# Nanobody variants against a phosphomevalonate dehydratase small subunit-like protein

The target is a bacterial phosphomevalonate dehydratase small subunit-like domain-containing protein.

Target sequence: MTQLAEAFERAGIFQLAGEAEGRALAFSQPLSFWGGIDAETGDIVDHSHPGLGQNVAGKILVMPSGRGSSSSSSVLAEAIRKGTAPAGVLLERPDPILAVGAIVAEFLYGIRMPLVVCDIAGIETGDRIAIGSGENGRATTRVQTERQPLRSPGCSP

Starting nanobody, numbered sequentially along the chain: EVQLVESGGGLVKPGGSLRLSCAASGFKMSEAILFWFRQAPGKEREFVSAIDTEDRTKYADSVKGRFTISRDNAKNSLYLQMNSLRAEDTAVYYCVTALFHRDGLDVYWGQGTLVTVSS

Co-folded model of the target and the binder:
Amino acid sequence: MTQLAEAFERAGIFQLAGEAEGRALAFSQPLSFWGGIDAETGDIVDHSHPGLGQNVAGKILVMPSGRGSSSSSSVLAEAIRKGTAPAGVLLERPDPILAVGAIVAEFLYGIRMPLVVCDIAGIETGDRIAIGSGENGRATTRVQTERQPLRSPGCSP
Amino acid sequence: EVQLVESGGGLVKPGGSLRLSCAASGFKMSEAILFWFRQAPGKEREFVSAIDTEDRTKYADSVKGRFTISRDNAKNSLYLQMNSLRAEDTAVYYCVTALFHRDGLDVYWGQGTLVTVSS
């Protein structure tokens, strides 16, 4: 029997409008771009963060918020310029520091990295995400889970 | 040293207008990307509007058609004309500058001016 991936949508509010798609990189903890991401590579380098050693480039980064250093604006803008930034970001709460960085990058380099505030519950690393515009300019985030829907109870690897 | 001082906030009835000003010192506005952000009670700061060095502008969807950002480089001042005000526009409004230096981008925030829209 063929198993189908589950799909759902989340309505949201753009902090910065745009379209993006990619695989989710989802965290329950904030990630600071300043000190936590190497703008040259997109690698997470924060030794205290569960994402250490993973790479954000081209992913849809999903987290409750960024962490509040104004220097994260410049790191994000540089990562966007270098092509090492996330393709888009989903947040539980607005993040003014990330918004400044993304807007600066759009003005200077013509590159949009959408920022969306939405309900992020149930989105897991590896899910396919597409960010687009819905009614009245609101964000619509489509999520396709890649999890297996039928598993035997008590499975052991 | 970079300083940003907002003014022009106050109490206004729904449907009214206010003009906010932001006086800058320590840098030339002609060389900066400038922003208005706002913070409503109990909420995070959110983007309102931006203007770049070539006077290209951006607006949050919630304020498009009602708010106008502008600057006067000779007076080193940024403005926000707010028309058709609504209760949901009640917030502290922050002037923000992004300055490009040899070591990257520096971002400075003003202290804010309170706008209250109430019957």
């Amino acid at each position: 029997m063929t198993q189908l991936a589950e799909a759902f949508e989340r309505a949201g509010i753009f902090q910065l409008a745009g379209e993006a798609e990619g695989r989710a990189l989802a965290f329950s903890q904030p990630l600071s771009f300043w000190g936590g991401i190497d703008a040259e590579t997109g690698d997470i380098v924060d030794h205290s963060h569960p994402g250490l050693g993973q790479n954000v480039a081209g992913k849809i980064l999903v987290m409750p918020s960024g962490r509040g250093s104004s220097s994260s604006s410049s790191v994000l803008a540089e990562a966007i310029r270098k092509g090492t930034a996330p393709a888009g970001v989903l947040l539980e709460r607005p993040d003014p520091i990330l918004a400044v960085g993304a807007i600066v990058a759009e003005f200077l380099y013509g590159i949009r990295m959408p920022l969306v505030v939405c309900d992020i519950a149930g989105i897991e690393t590896g899910d396919r995400i597409a960010i687009g515009s819905g009614e009245n300019g609101r964000a619509t985030t489509r999520v396709q889970t890649e999890r297996q829907p039928l598993r035997s109870p008590g499975c052991s690897p | 040293e970079v300083q940003l001082v907002e003014s022009g906030g106050g109490l206004v009835k729904p449907g009214g207008s206010l003009r906010l000003s932001c006086a800058a010192s320590g840098f030339k506005m002609s060389e900066a990307i400038l922003f208005w952000f706002r913070q409503a009670p109990g909420k995070e700061r959110e983007f309102v509007s931006a203007i770049d060095t070539e006077d290209r502008t951006k607006y949050a969807d919630s304020v498009k058609g009602r708010f106008t950002i502008s600057r006067d480089n000779a007076k080193n001042s940024l403005y926000l004309q707010m028309n058709s005000l609504r209760a949901e526009d009640t917030a502290v409004y922050y002037c923000v500058t992004a300055l490009f230096h040899r070591d990257g981008l520096d971002v400075y925030w003003g202290q804010g001016t309170l706008v209250t829209v109430s019957s």

All structures and outcomes here are computational predictions, judged at the binding interface rather than measured.

## 1. I33L

The first variant makes the change I33L in CDR1, and it underperforms the starting design in silico. The binder's I33 rests against V104, F107 and L108, a hydrophobic patch on a target helix. Leucine keeps only V104, and the binder's L105 also loses its contact with target S73.

The two side chains have the same size and similar hydrophobicity, so the difference probably lies in shape: isoleucine branches next to the backbone, and leucine one carbon further out. I33 stays.

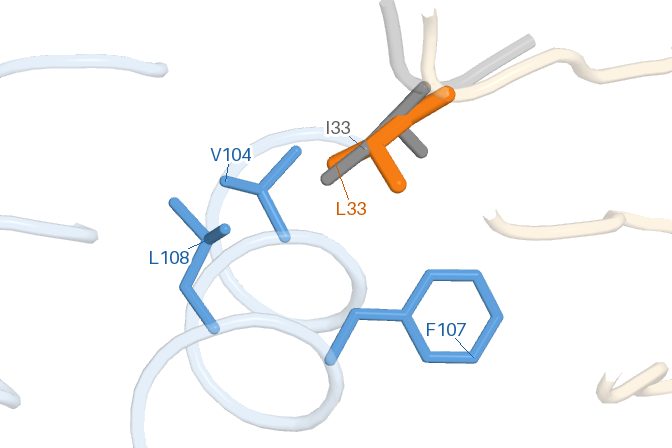
The I33L change, with the old side chain in gray, the new one in orange and target residues V104, F107 and L108 in blue. Only one of the repeated predictions is pictured each time, with dashes for its possible hydrogen bonds; the text goes by what most predictions agree on, which may be fewer bonds.

## 2. T53Q

With T53Q in CDR2, predicted binding is stronger than for the starting design. The threonine has no consistent contact with the target, whereas the longer glutamine just reaches target L108. Elsewhere, the binder's K58 gains a contact with target L16, and its F35 loses one with target V104.

So light a touch hardly explains the gain by itself, and a small adjustment in how the binder sits may contribute. T53Q is carried forward in the best design so far.

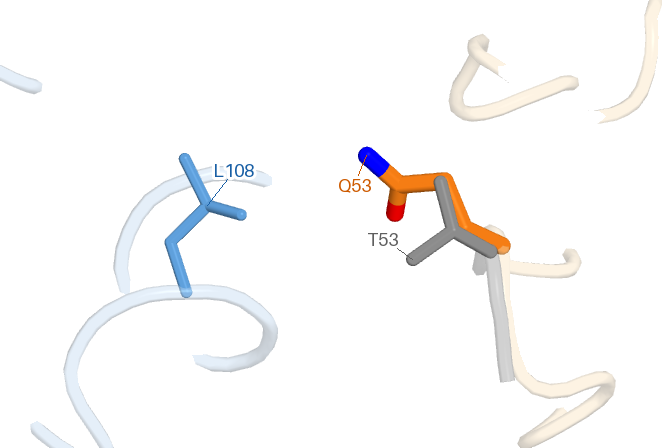
The T53Q change, shown with target L108.

## 3. I33M

Back in CDR1, I33M comes out far behind the best design so far in the prediction. Methionine meets the same target residues as isoleucine, V104, F107 and L108, so the contacts alone do not account for the loss. Plausibly, a flexible, unbranched chain can touch this patch without fitting it as snugly as the compact isoleucine does. The change is dropped.

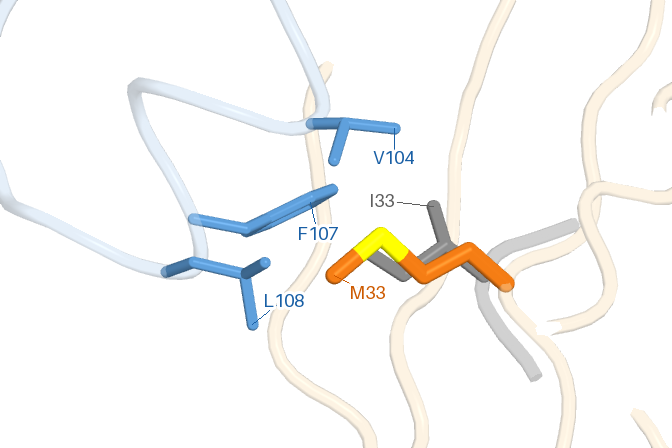
The I33M change, with target residues V104, F107 and L108.

## 4. F35E

F35E puts an acid in place of a CDR1 aromatic ring, and predicted affinity is much lower. The binder's F35 lies against target V100 and I103, while glutamate retains only V100. The binder also loses the contact from its E44 to target R93 and a hydrogen bond from its R56 to the backbone of target F107.

Valine and isoleucine side chains offer a carboxylate nothing in exchange for the water it sheds. That cost, together with the missing ring surface, is the likely explanation. F35 is retained.

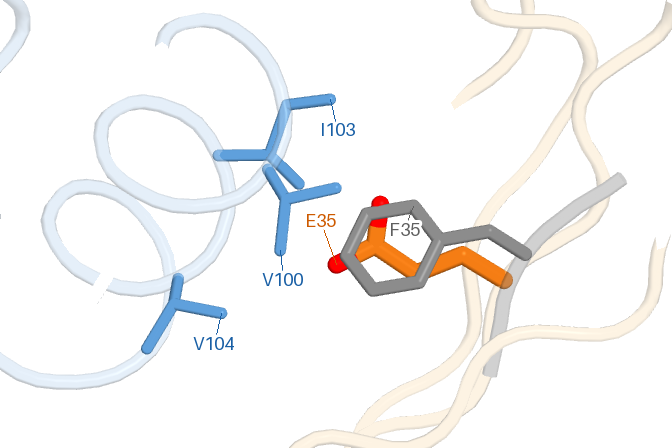
The F35E change, with target residues V100, I103 and V104.

## 5. K58L

The predicted effect of K58L, in CDR2, is negative. In the best design so far, the lysine runs alongside target L16, E106 and F107 and forms a salt bridge with E106, although it also sits near the target's positively charged R112. Leucine keeps F107 and picks up I103 on the target, but gives up L16 and all contact with E106.

Removing the charge near R112 is evidently not enough to compensate. A shorter, branched side chain may simply lack the reach this site favors, and K58 stays.

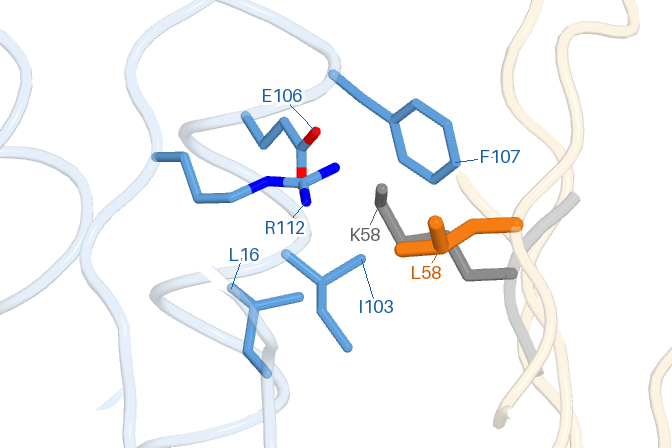
The K58L change, with target residues L16, I103, E106, F107 and R112.

## 6. D52S

The variant carrying D52S, also in CDR2, outperforms the best design so far in silico. Both aspartate and serine lie against target F107, and the only other difference is that the binder's E44 loses its contact with target R93.

No new contact explains the improvement. A reasonable inference is that a small, neutral hydroxyl is easier to accommodate beside a phenyl ring than a charged group that prefers water. D52S is carried forward alongside T53Q.

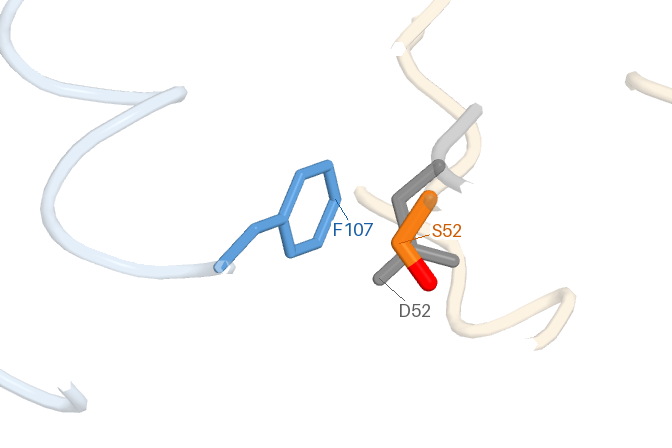
The D52S change, shown with target F107.

## 7. K28A

K28A trims a CDR1 lysine to alanine and leaves predicted binding essentially unchanged. Neither residue makes a lasting contact with the target, which suggests that length and charge at this position matter little to the interface. The change is not adopted.

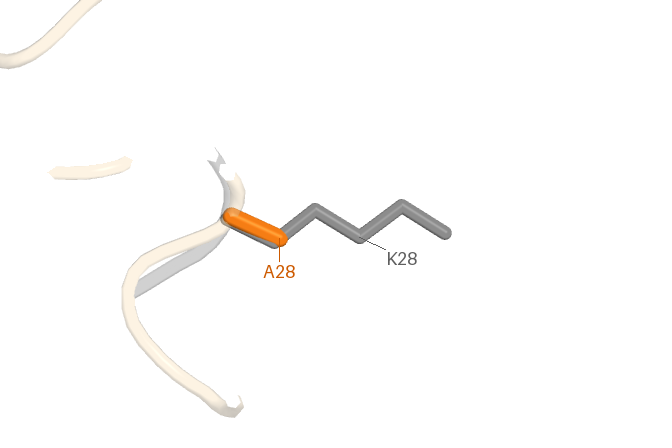
The K28A change, with no target residue near enough to be drawn.

## 8. I33H

With I33H, the prediction puts the variant far behind the best design so far. Histidine still touches target V104, F107 and L108, so again the loss is not a matter of missing partners. Its flat, polar ring is probably a poor match for this nonpolar surface.

Leucine, methionine and histidine all fall short here, which points to a preference for isoleucine's particular shape as well as its hydrophobicity. I33 remains.

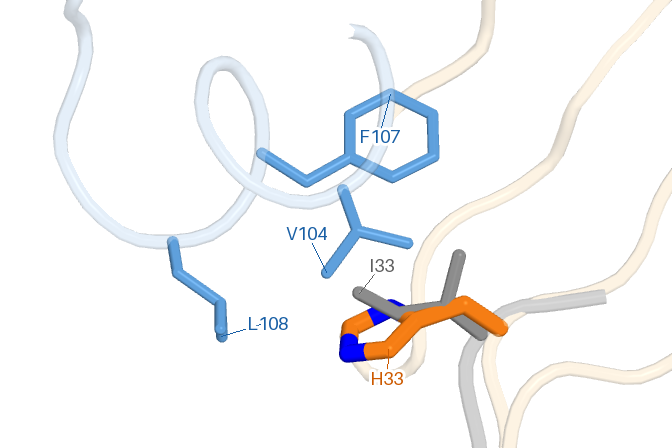
The I33H change, with target residues V104, F107 and L108.

## 9. F35N

F35N has a strongly negative predicted effect. Where the binder's phenylalanine covers target V100 and I103, asparagine only grazes I103.

Asparagine is neutral, so an unwelcome charge cannot be the whole story at this position. It shares with glutamate a polar end and the absence of a broad hydrophobic face, and that face seems to be what this stretch of target helix needs. The design keeps F35.

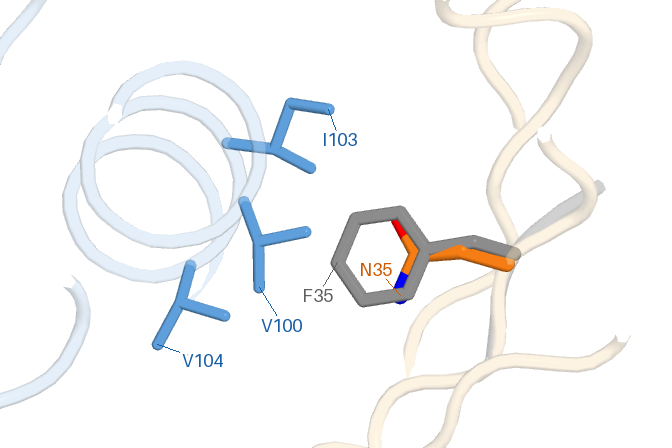
The F35N change, with target residues V100, I103 and V104.

## 10. K58W

Predicted binding is far weaker with K58W. The lysine it replaces touches target L16 and pairs with target E106, with the target's R112 nearby. With tryptophan, the prediction does not settle on a reliable arrangement, so there are no new contacts to interpret. A bulky, rigid indole may be hard to fit where a slender chain lies, but that is conjecture. The change is set aside.

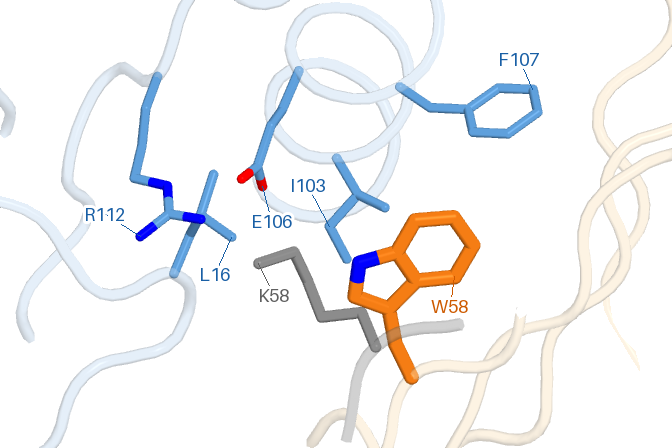
The K58W change, with target residues L16, I103, E106, F107 and R112.

## 11. L105F

In CDR3, L105F comes out ahead of the best design so far in the prediction. The leucine contacts target S74 and V104. Phenylalanine keeps both, extends to target S73 and A77, and adds a backbone hydrogen bond to S74. In the framework, the binder's E44 regains its contact with target R93.

The larger ring appears to span the space between two helical segments of the target more fully, and it may hold the loop where the hydrogen bond can form. L105F joins D52S and T53Q.

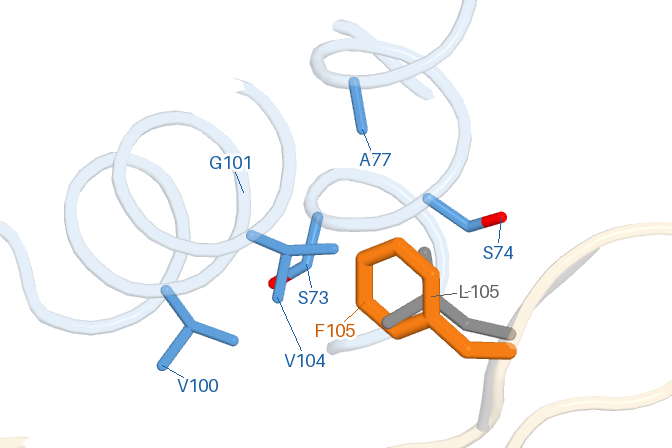
The L105F change, with target residues S73, S74, A77, V100, G101 and V104.

## 12. K58M

K58M comes out about level with the best design so far in the prediction. Methionine gives up the contact with target L16 and the salt bridge to target E106. It still lies along the target's E106 and F107, however, gains I103, and places no positive charge near R112.

The salt bridge therefore looks dispensable, perhaps because the nearby repulsion offsets it. Set beside leucine and tryptophan, the result suggests that a long, flexible, unbranched chain matters more than charge. With no clear gain, K58 stays.

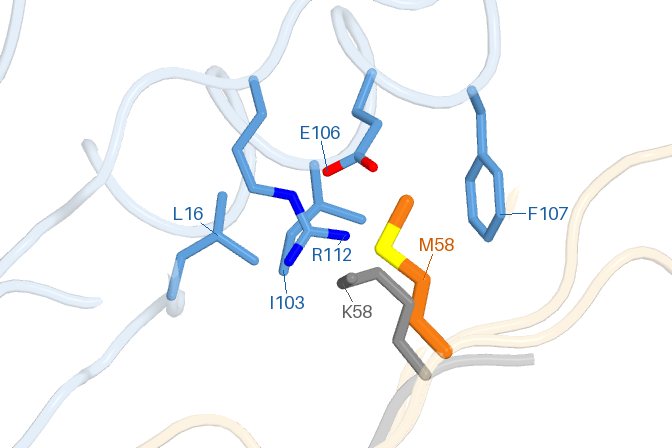
The K58M change, with target residues L16, I103, E106, F107 and R112.

## 13. D103N

Neutralizing a CDR3 aspartate with D103N makes no appreciable difference to predicted affinity. The acid and the amide are similar in shape, and each only brushes target S74. So marginal a contact seems indifferent to charge, and the binder keeps D103.

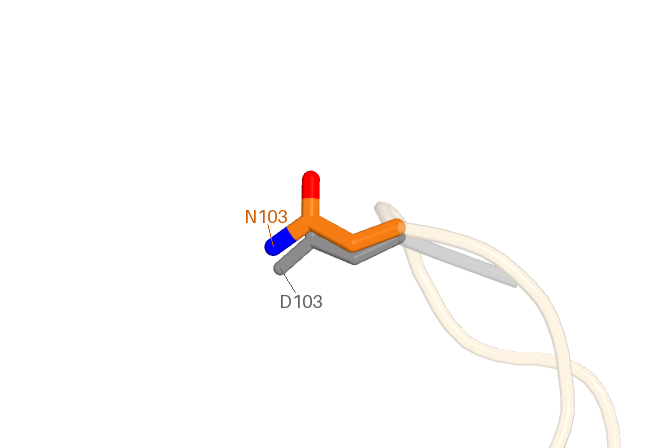
The D103N change, with no target residue close enough to appear.

## 14. L34N

The predicted effect of L34N, in CDR1, is roughly neutral. Although the position falls between the binder's sensitive I33 and F35, neither leucine nor asparagine engages the target steadily. Side chains alternate direction along an extended strand, so this one probably faces into the nanobody, and a neutral result at the interface says little about the stability of the fold. L34 is retained.

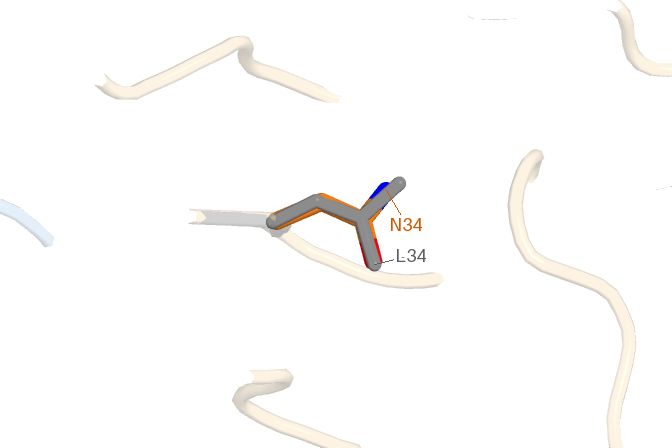
The L34N change, with no target residue within drawing range.

## 15. I51L

The I51L variant, changed in CDR2, performs about the same in silico as the best design so far. Either isomer makes only glancing contact with target F107. The same swap is costly at binder position 33, which suggests that branching matters mainly where a side chain is pressed closely against the target. I51 stays.

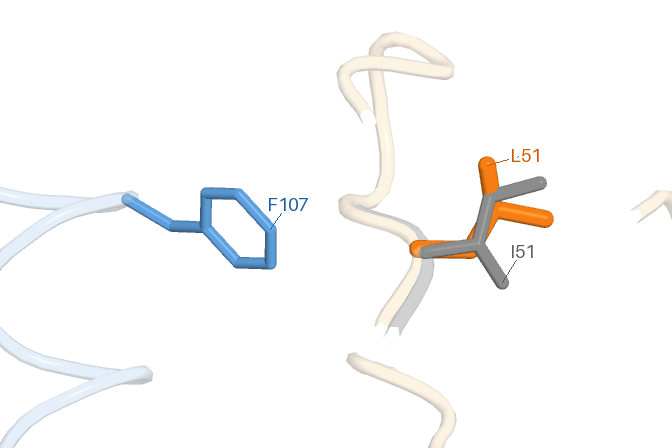
The I51L change, shown with target F107.

## The final design

The best design overall is variant 11, which carries D52S, T53Q and L105F. Its predicted binding is far stronger than that of the starting design, and its interface is modelled with confidence.

Final sequence: EVQLVESGGGLVKPGGSLRLSCAASGFKMSEAILFWFRQAPGKEREFVSAISQEDRTKYADSVKGRFTISRDNAKNSLYLQMNSLRAEDTAVYYCVTALFHRDGFDVYWGQGTLVTVSS

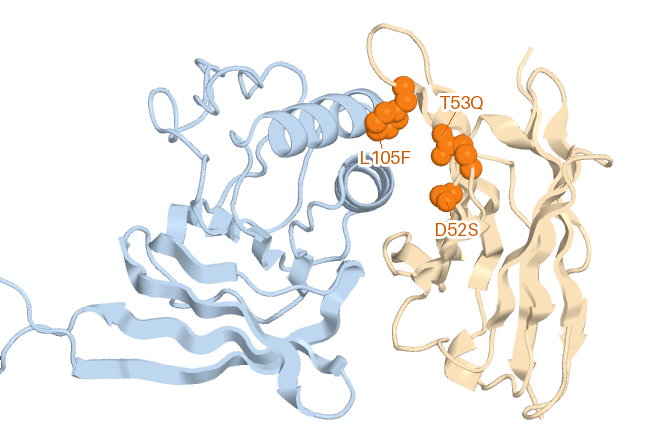
The whole final complex, with the target in pale blue, the binder in pale orange and the side chains that differ from the start as orange spheres.

## What this target wants from a binder

The predictions favor a closely fitted hydrophobic surface over the target's helical stretch from P96 to L108. In CDR1, that means isoleucine at binder position 33, against target V104, F107 and L108, and phenylalanine at 35, against target V100 and I103. In CDR3, they prefer phenylalanine to leucine at 105, where it links target V104 with S73, S74 and A77.

The binder's F37, R45, F47, A50, R56, F100 and W109 also line that stretch in the final model, and its E44 forms a salt bridge with target R93. No variant changes these residues, so their preferences are untested.

In CDR2, the predictions favor a small, neutral serine at 52 beside target F107, glutamine over threonine at 53, and a long, unbranched lysine or methionine at 58 along target E106 and F107. The changes tried at binder positions 28, 34, 51 and 103 make little computed difference. The things to avoid, by these predictions, are reshaping the binder's I33 even conservatively, polar side chains at 35, an acid at 52, and branched or bulky replacements at 58.